Shaping a nanobody against a bacterial J domain-containing protein

The surface this nanobody covered on its target, a bacterial J domain-containing protein, was mostly helical, with some loop, and mixed charged side chains with aromatic and aliphatic ones. Nothing was tested at the bench: every structure and every effect on binding came from a model.

The target sequence was: MQLERCFEILEIKPGADIEEIKAAYRDAVAVWHPDRFASNPRLKKKAEKKLKEINAAYETLLAHQGGTRNKGSTEGETQSNVEAVAELGTRLVLQACHFIVQKMKRL

The starting nanobody was: QVQLVESGGGLVRTGGSLRLSCAASGSTSDILYWKWYRQAPGLQREWIATIFEDGGVGYASSVEGRFTGSRENEETVYLYLNNLEPEDTAVYYCEVTTVDGPRYYWGQGTQVTVSS

This is the structural model for those sequences.
């Protein structure tokens, strides 16, 4: 699964650190866990599909946290920079992380 | 890591009640939700209830209205078993799922035996 898609599924910005990723996952599980809908087969089936997607995204992001991400620059702000980096495609940061968000920028 | 210990099982007559406990130790702040399962002799494991951090509980239809799950704190949940029937005889297991690489942890189980 592409990293950019994983951030979209968890509803967080590319470049989120591990604590933000965990918090987003905790929220998504709280909302979508199928056992909340055990008495409604239609909603339960929808929730199962959604949670499967959420779990896959989370596992992908956890695997990538092991190596390549530069953390610590969110203060540098910048979201439009994120798009520009994605456009550059990449260095090896595998996309999304574009999130280099460099401090770059301004300072 | 989380370690789990179930307790509270025993022998009870039809119509009786028990309270099962599941106590966790280790990285308990990482727990997302708790589940109760049971396994009767010769049958596959059956989901019974899921207890969420906010205190919400989802139940299997086979036990809804008779069993009540509750969260005592970050380390302990209960399962209240009421109006027990011989078909409820099983080993009851607690499971947790944690946020760290969604891991499942199981206890050793506690035996519930319901006599006629």
């Amino acid at each position: 699964m592409q990293l950019e898609r994983c951030f979209e599924i968890l509803e967080i910005k590319p470049g989120a650190d591990i604590e933000e990723i965990k918090a987003a996952y905790r929220d998504a599980v709280a909302v979508w866990h199928p056992d909340r809908f055990a008495s409604n087969p239609r909603l339960k089936k929808k929730a199962e599909k959604k949670l499967k997607e959420i779990n896959a995204a989370y596992e992908t992001l956890l695997a990538h946290q092991g190596g390549t991400r530069n953390k610590g620059s969110t203060e540098g702000e910048t979201q439009s920079n994120v798009e520009a980096v994605a456009e550059l495609g990449t260095r090896l940061v595998l996309q999304a992380c574009h999130f280099i968000v460099q401090k770059m920028k301004r300072l | 890591q989380v370690q789990l210990v179930e307790s509270g099982g025993g022998l009870v007559r039809t119509g009786g009640s028990l309270r099962l406990s599941c106590a966790a130790s280790g990285s308990t702040s990482d727990i997302l939700y708790w589940k109760w399962y049971r396994q009767a002799p010769g049958l596959q494991r059956e989901w019974i209830a899921t207890i969420f951090e906010d205190g919400g509980v989802g139940y299997a239809s086979s036990v809804e209205g008779r069993f009540t799950g509750s969260r005592e704190n970050e380390e302990t949940v209960y399962l209240y078993l009421n109006n027990l029937e011989p078909e409820d005889t099983a080993v009851y297991y607690c499971e947790v799922t944690t946020v760290d690489g969604p891991r499942y942890y199981w206890g050793q189980g506690t035996q519930v035996t319901v006599s006629s």

Numbering ran sequentially along each chain, without an antibody scheme. At the outset, the binder's CDR1 lay against target Y25, R26, V29 and H33. CDR2 reached target R26, H33, D35 and R36, while CDR3 met target K22, Y25 and Y58. Each mutant was built on the reference, meaning the best design so far, and compared with it.

With S29E, T97W, T98D and G101P in place, the binder outperformed the starting reference in the prediction. In CDR3, W97 formed a hydrogen bond to target Y25 that the shorter threonine had not made. E29 kept the backbone hydrogen bond to target R26, while D98 and P101 had no steady partner. The pose shifted, and binder D30 gained a salt bridge to target K22. No single replacement could be credited, and all four were carried forward.

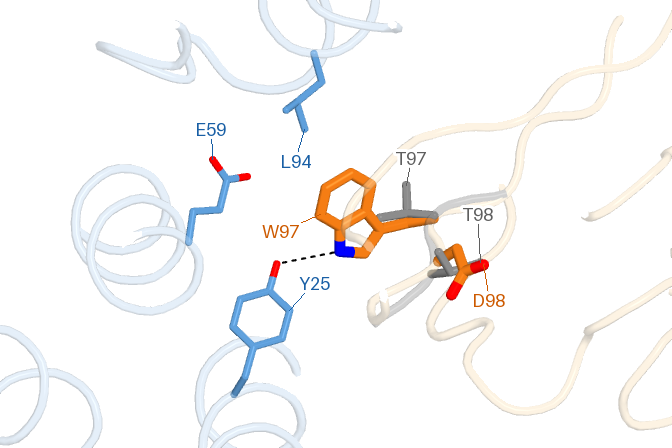
T97W and T98D near target Y25, E59 and L94, with the old binder laid onto the new pose; old side chains are gray, new ones orange and target residues blue. These views use one predicted model apiece and draw its polar contacts as dashes; the text goes by what most predictions agree on, which may be fewer bonds.

When E29M, D54E, R103W and Y104L were introduced, the computed verdict was impairment. W103 found packing against target E59 and L62, E54 kept the salt bridge to target R36, and L104 made no steady contact. But M29 lost the backbone bond to target R26, and the recently gained D30 and W97 interactions disappeared, probably outweighing the new packing.

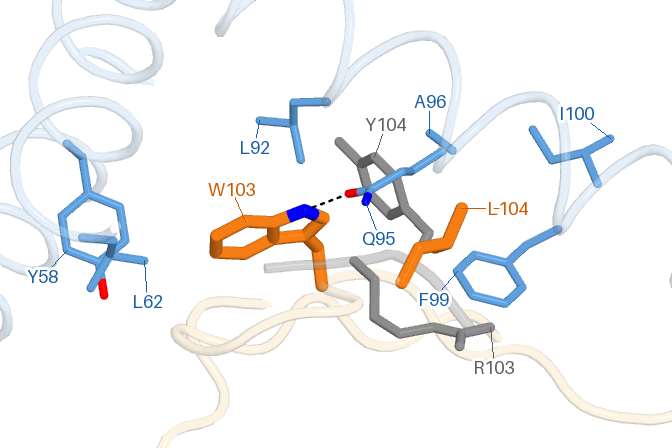
R103W and Y104L with target Y58, L62, L92 and Q95.

Once the binder took on G58L and R103P, its predicted engagement was severely impaired, and no reliable pose emerged. G58 had only grazed target D35 and R103 had no steady partner, so contacts did not explain this. Removing a glycine or adding a proline may have strained the backbone.

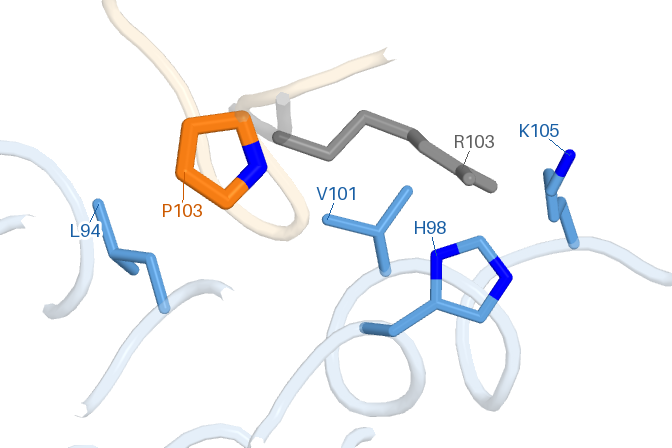
R103P laid onto the earlier pose, with target L94, H98, V101 and K105.

With L32W, F52D, G58Y and V99D included, the binder was expected to fall far short of the reference. The model could not place it with confidence. L32, F52 and V99 had all made nonpolar contacts, and the aspartates plausibly brought charge where packing was needed, including beside the acidic target D35.

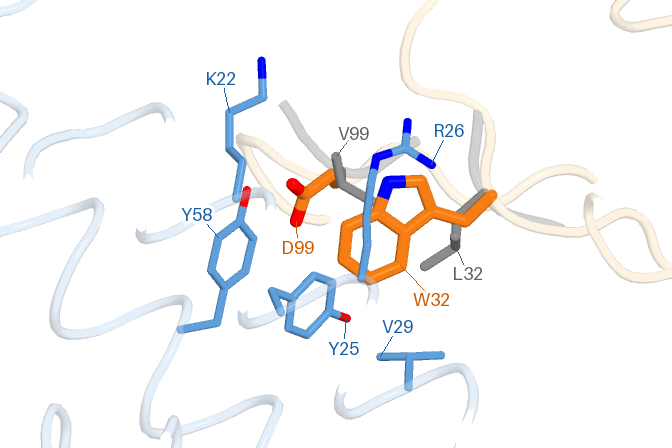
V99D and L32W laid onto the earlier pose, with target K22, Y25, R26, V29 and Y58.

Put simply, L32W and D100Y made the modelled binder stick much less tightly. Leucine had fitted against target Y25, R26 and V29, whereas the bulkier tryptophan kept only R26. Y100 packed against target I18, K22 and L62 but gave up the salt bridge to K22. Either loss could have mattered.

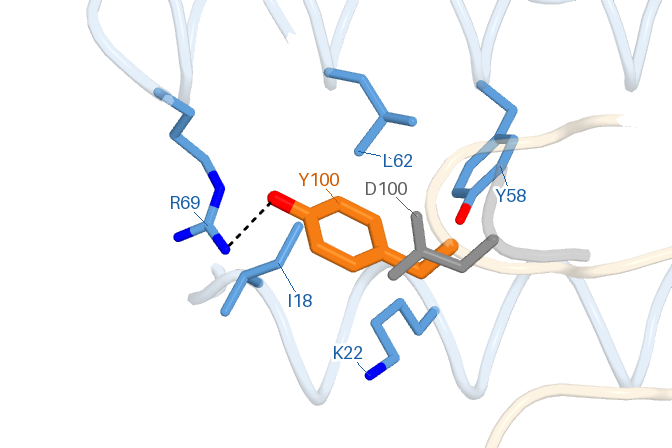
D100Y with target I18, K22, Y58, L62 and R69.

Carrying F52H, V99Y, P102K and R103Y, the binder underperformed the reference by a wide computed margin, with no dependable pose. V99 had rested against target Y25 and Y58, and P102 against target Y58, E59 and L62. Longer side chains may not have fitted there, and histidine made position 52 more polar.

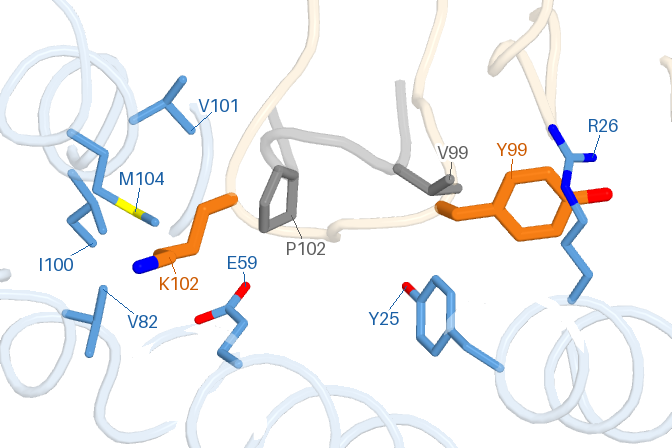
V99Y and P102K laid onto the earlier pose, with target Y25, R26 and E59 among the residues drawn.

For F52Y, D54F, P102R and Y104G, the predicted verdict was heavy impairment. The binder's placement was uncertain, so new contacts could not be read. Phenylalanine could not have preserved the salt bridge from D54 to target R36, and the compact P102 had been exchanged for a long, charged residue.

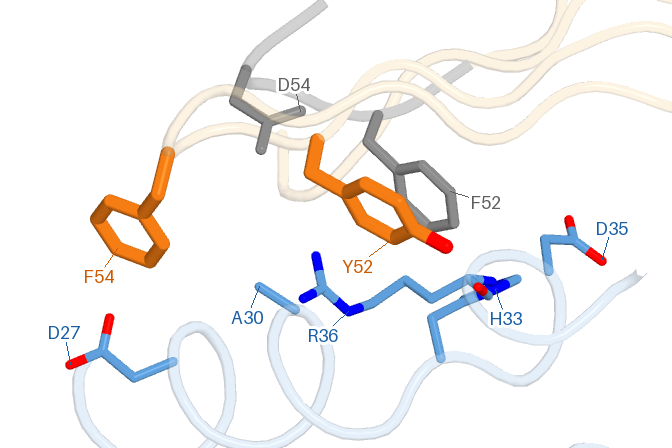
F52Y and D54F with target D27, A30, H33, D35 and R36.

When the binder took on G56S, V57P, W97F and P102L, its engagement was expected to suffer greatly. S56 added a hydrogen bond to target R36. However, F97 could only pack against target Y25, lacking tryptophan's hydrogen bond donor, and L102 lost contact with target L62. P57 had no steady partner but may have distorted CDR2.

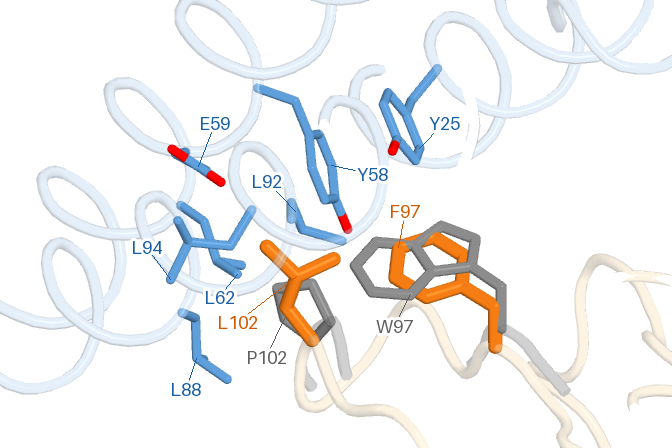
P102L and W97F with target Y25, Y58, E59 and L62 among the residues drawn.

With Y33Q and F52Y included, the binder trailed the reference badly in the model, which found no convincing pose. Y33 had packed against target V29 and H33 and hydrogen-bonded to the histidine, against which F52 also lay. Losing one ring while adding a hydroxyl to the other may have unsettled this aromatic cluster.

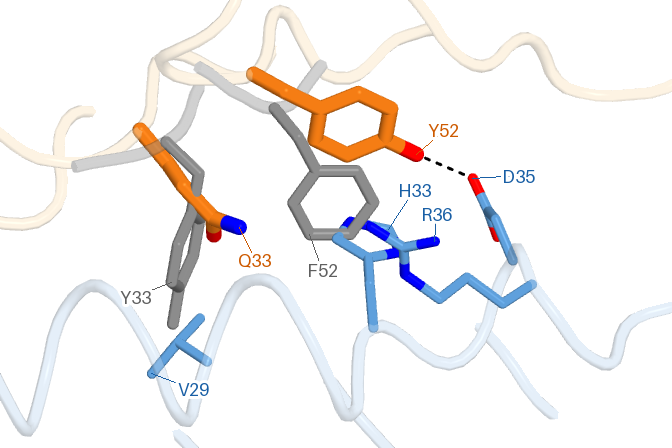
F52Y and Y33Q with target V29, H33, D35 and R36.

In short, Y33D, G58R, Y59N and D100G made the predicted grip far weaker. D33 still hydrogen-bonded to target H33 but lost the ring's packing, and G100 lost the salt bridge to target K22. N59 made no steady contact. A new hydrogen bond from R58 to the backbone of target R36 apparently could not compensate.

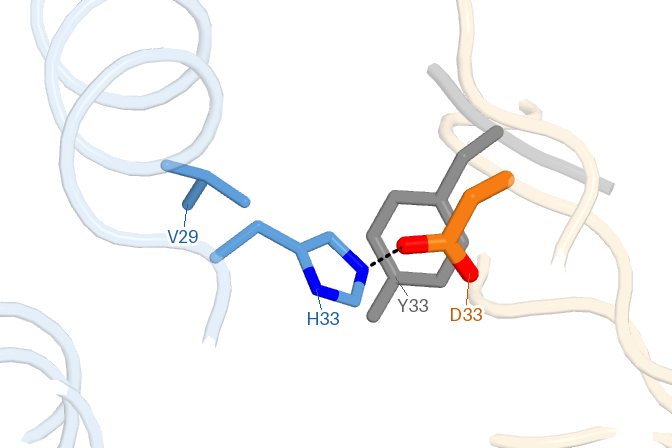
Y33D with target V29 and H33.

With V99I and Y105W in place, the binder was predicted to outperform the reference. Isoleucine retained valine's packing on target Y25 and Y58 and the backbone bond to Y58, while also reaching target K22 and R26. Like the tyrosine before it, W105 made no steady contact. Fuller packing at 99 was thus the likelier cause, though it was not isolated. Both replacements joined the reference.

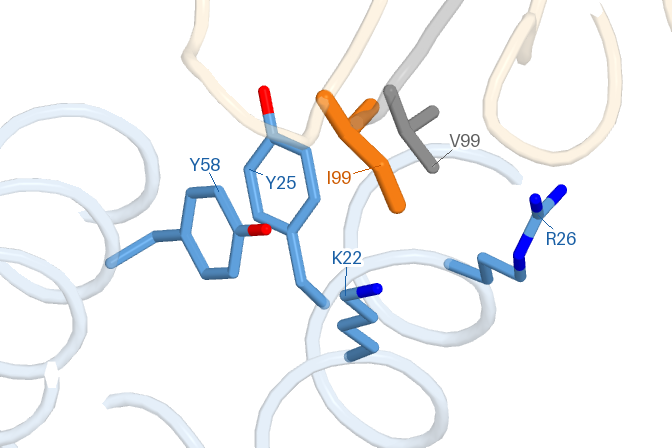
V99I with target K22, Y25, R26 and Y58.

When G56S and E95V were introduced, the computed verdict was improvement, and both were kept. Glycine had offered no steady contact, whereas serine hydrogen-bonded to target R36, already paired with binder D54. Position 95 had no steady partner before or after, so any contribution was probably indirect. G56S had also appeared in a much poorer mutant, suggesting that its companions there were responsible.

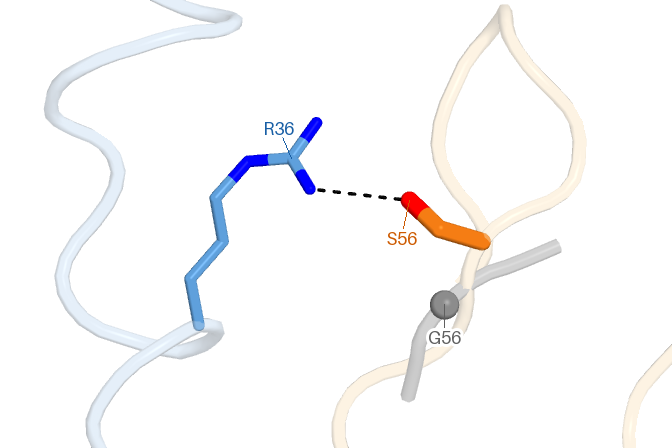
G56S with target R36.

After the binder took on T50I, I99Q, P101E and P102E, its modelled engagement was greatly impaired. It adopted a different pose, with I50 against target V31 and W32, and Q99 and E102 merely brushing target K46 and K49. The hydrogen bond from T50 to target D35 was gone, as was the packing supplied by I99 and both prolines. The original site seemed unsuited to this reversal of polar and nonpolar roles.

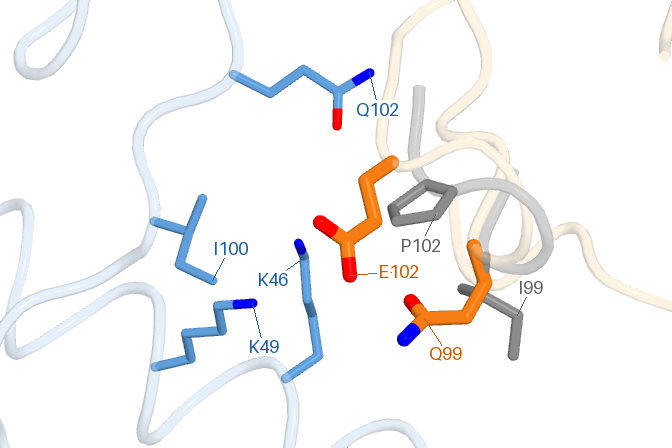
I99Q and P102E with target K46, K49, I100 and Q102, the old binder laid onto the new pose.

With T50D and P101Y included, the binder was expected to lag far behind the reference, and no trustworthy pose was found. Aspartate would have faced target D35 with a like charge where threonine had offered a hydrogen bond. P101, by then packed against target K71, may also have been bracing CDR3.

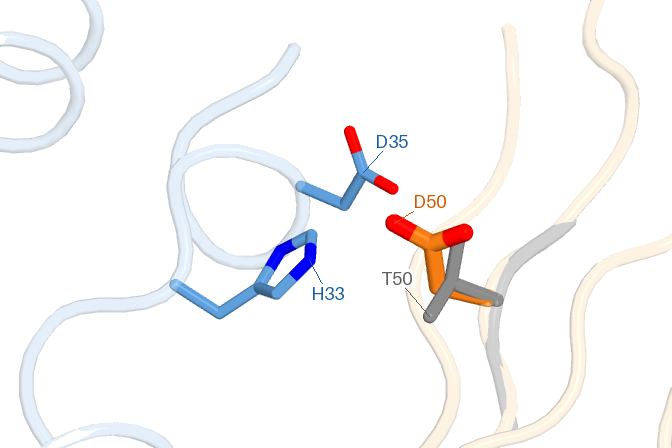
T50D laid onto the earlier pose, with target H33 and D35.

Put simply, F52L and Y59T made the binder stick less tightly in the prediction. Leucine kept the packing on target H33 and R36 but lost D35, while position 59 skimmed target A38 as before. The broader phenylalanine probably covered this patch better.

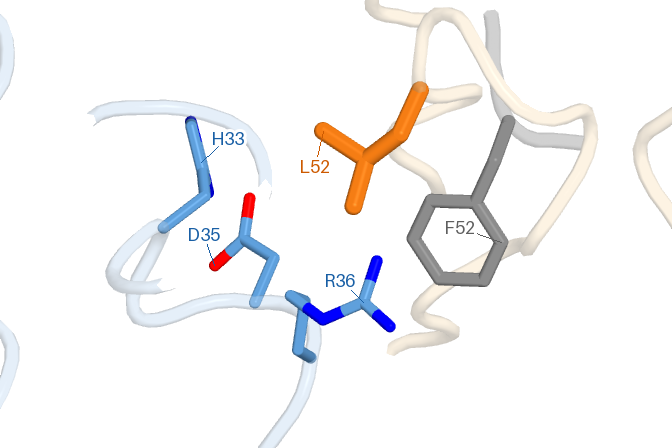
F52L with target H33, D35 and R36.

With E53T and D100Q in place, the modelled binder underperformed the reference. T53 lost the salt bridge to target R26. D100 had paired with target K22 and R69 and made a backbone bond to target K71, whereas Q100 only hydrogen-bonded to K22. Neutral side chains appeared to be poor substitutes on this basic surface.

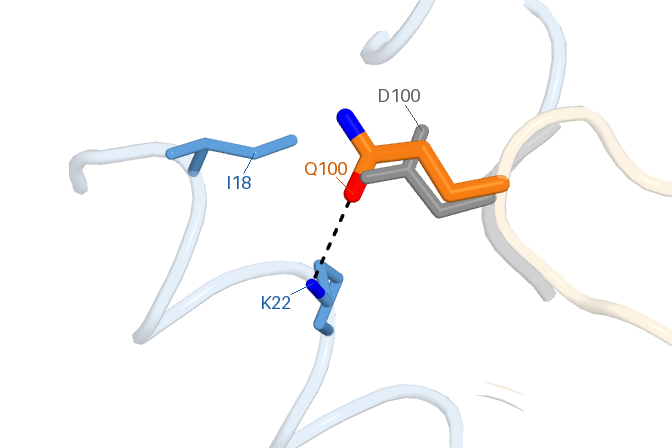
D100Q with target I18 and K22, the old binder laid onto the new pose.

The best design overall carried S29E, G56S, E95V, T97W, T98D, V99I, G101P and Y105W. It was predicted to bind far better than the start, with a confidently modelled interface.

Its sequence was: QVQLVESGGGLVRTGGSLRLSCAASGSTEDILYWKWYRQAPGLQREWIATIFEDGSVGYASSVEGRFTGSRENEETVYLYLNNLEPEDTAVYYCVVWDIDPPRYWWGQGTQVTVSS

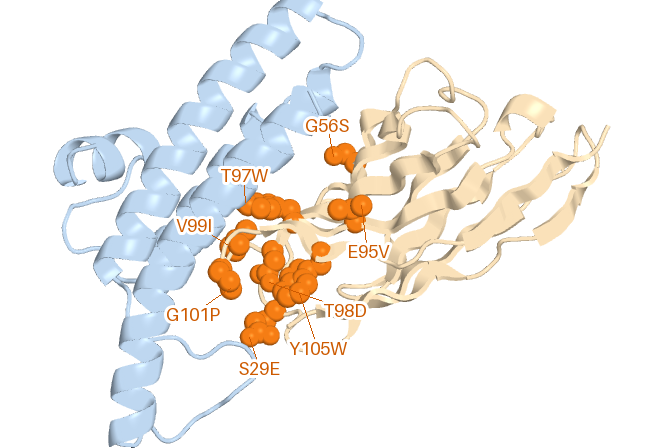
The final complex, with the target pale blue, the binder pale orange and side chains that differ from the start as orange spheres.

The predictions favored a binder that answered the target's charges: acidic D30 and D100 for target K22, E53 for target R26, and D54, supported by S56, for target R36. Target D35 was matched by binder K35 and the hydrogen bond donors T50 and W47. For packing, they favored aliphatic L32 and I99 around target Y25, with W97 hydrogen-bonding to it, aromatic Y33 and F52 around target H33, and compact P102 against target Y58 and L62.

Although replacements always came in groups, the predictions argued against removing the acids at binder positions 53, 54 and 100, adding bulk at 32, placing an acid opposite target D35, making 99 polar, or giving up the residues at 33, 52 and 102.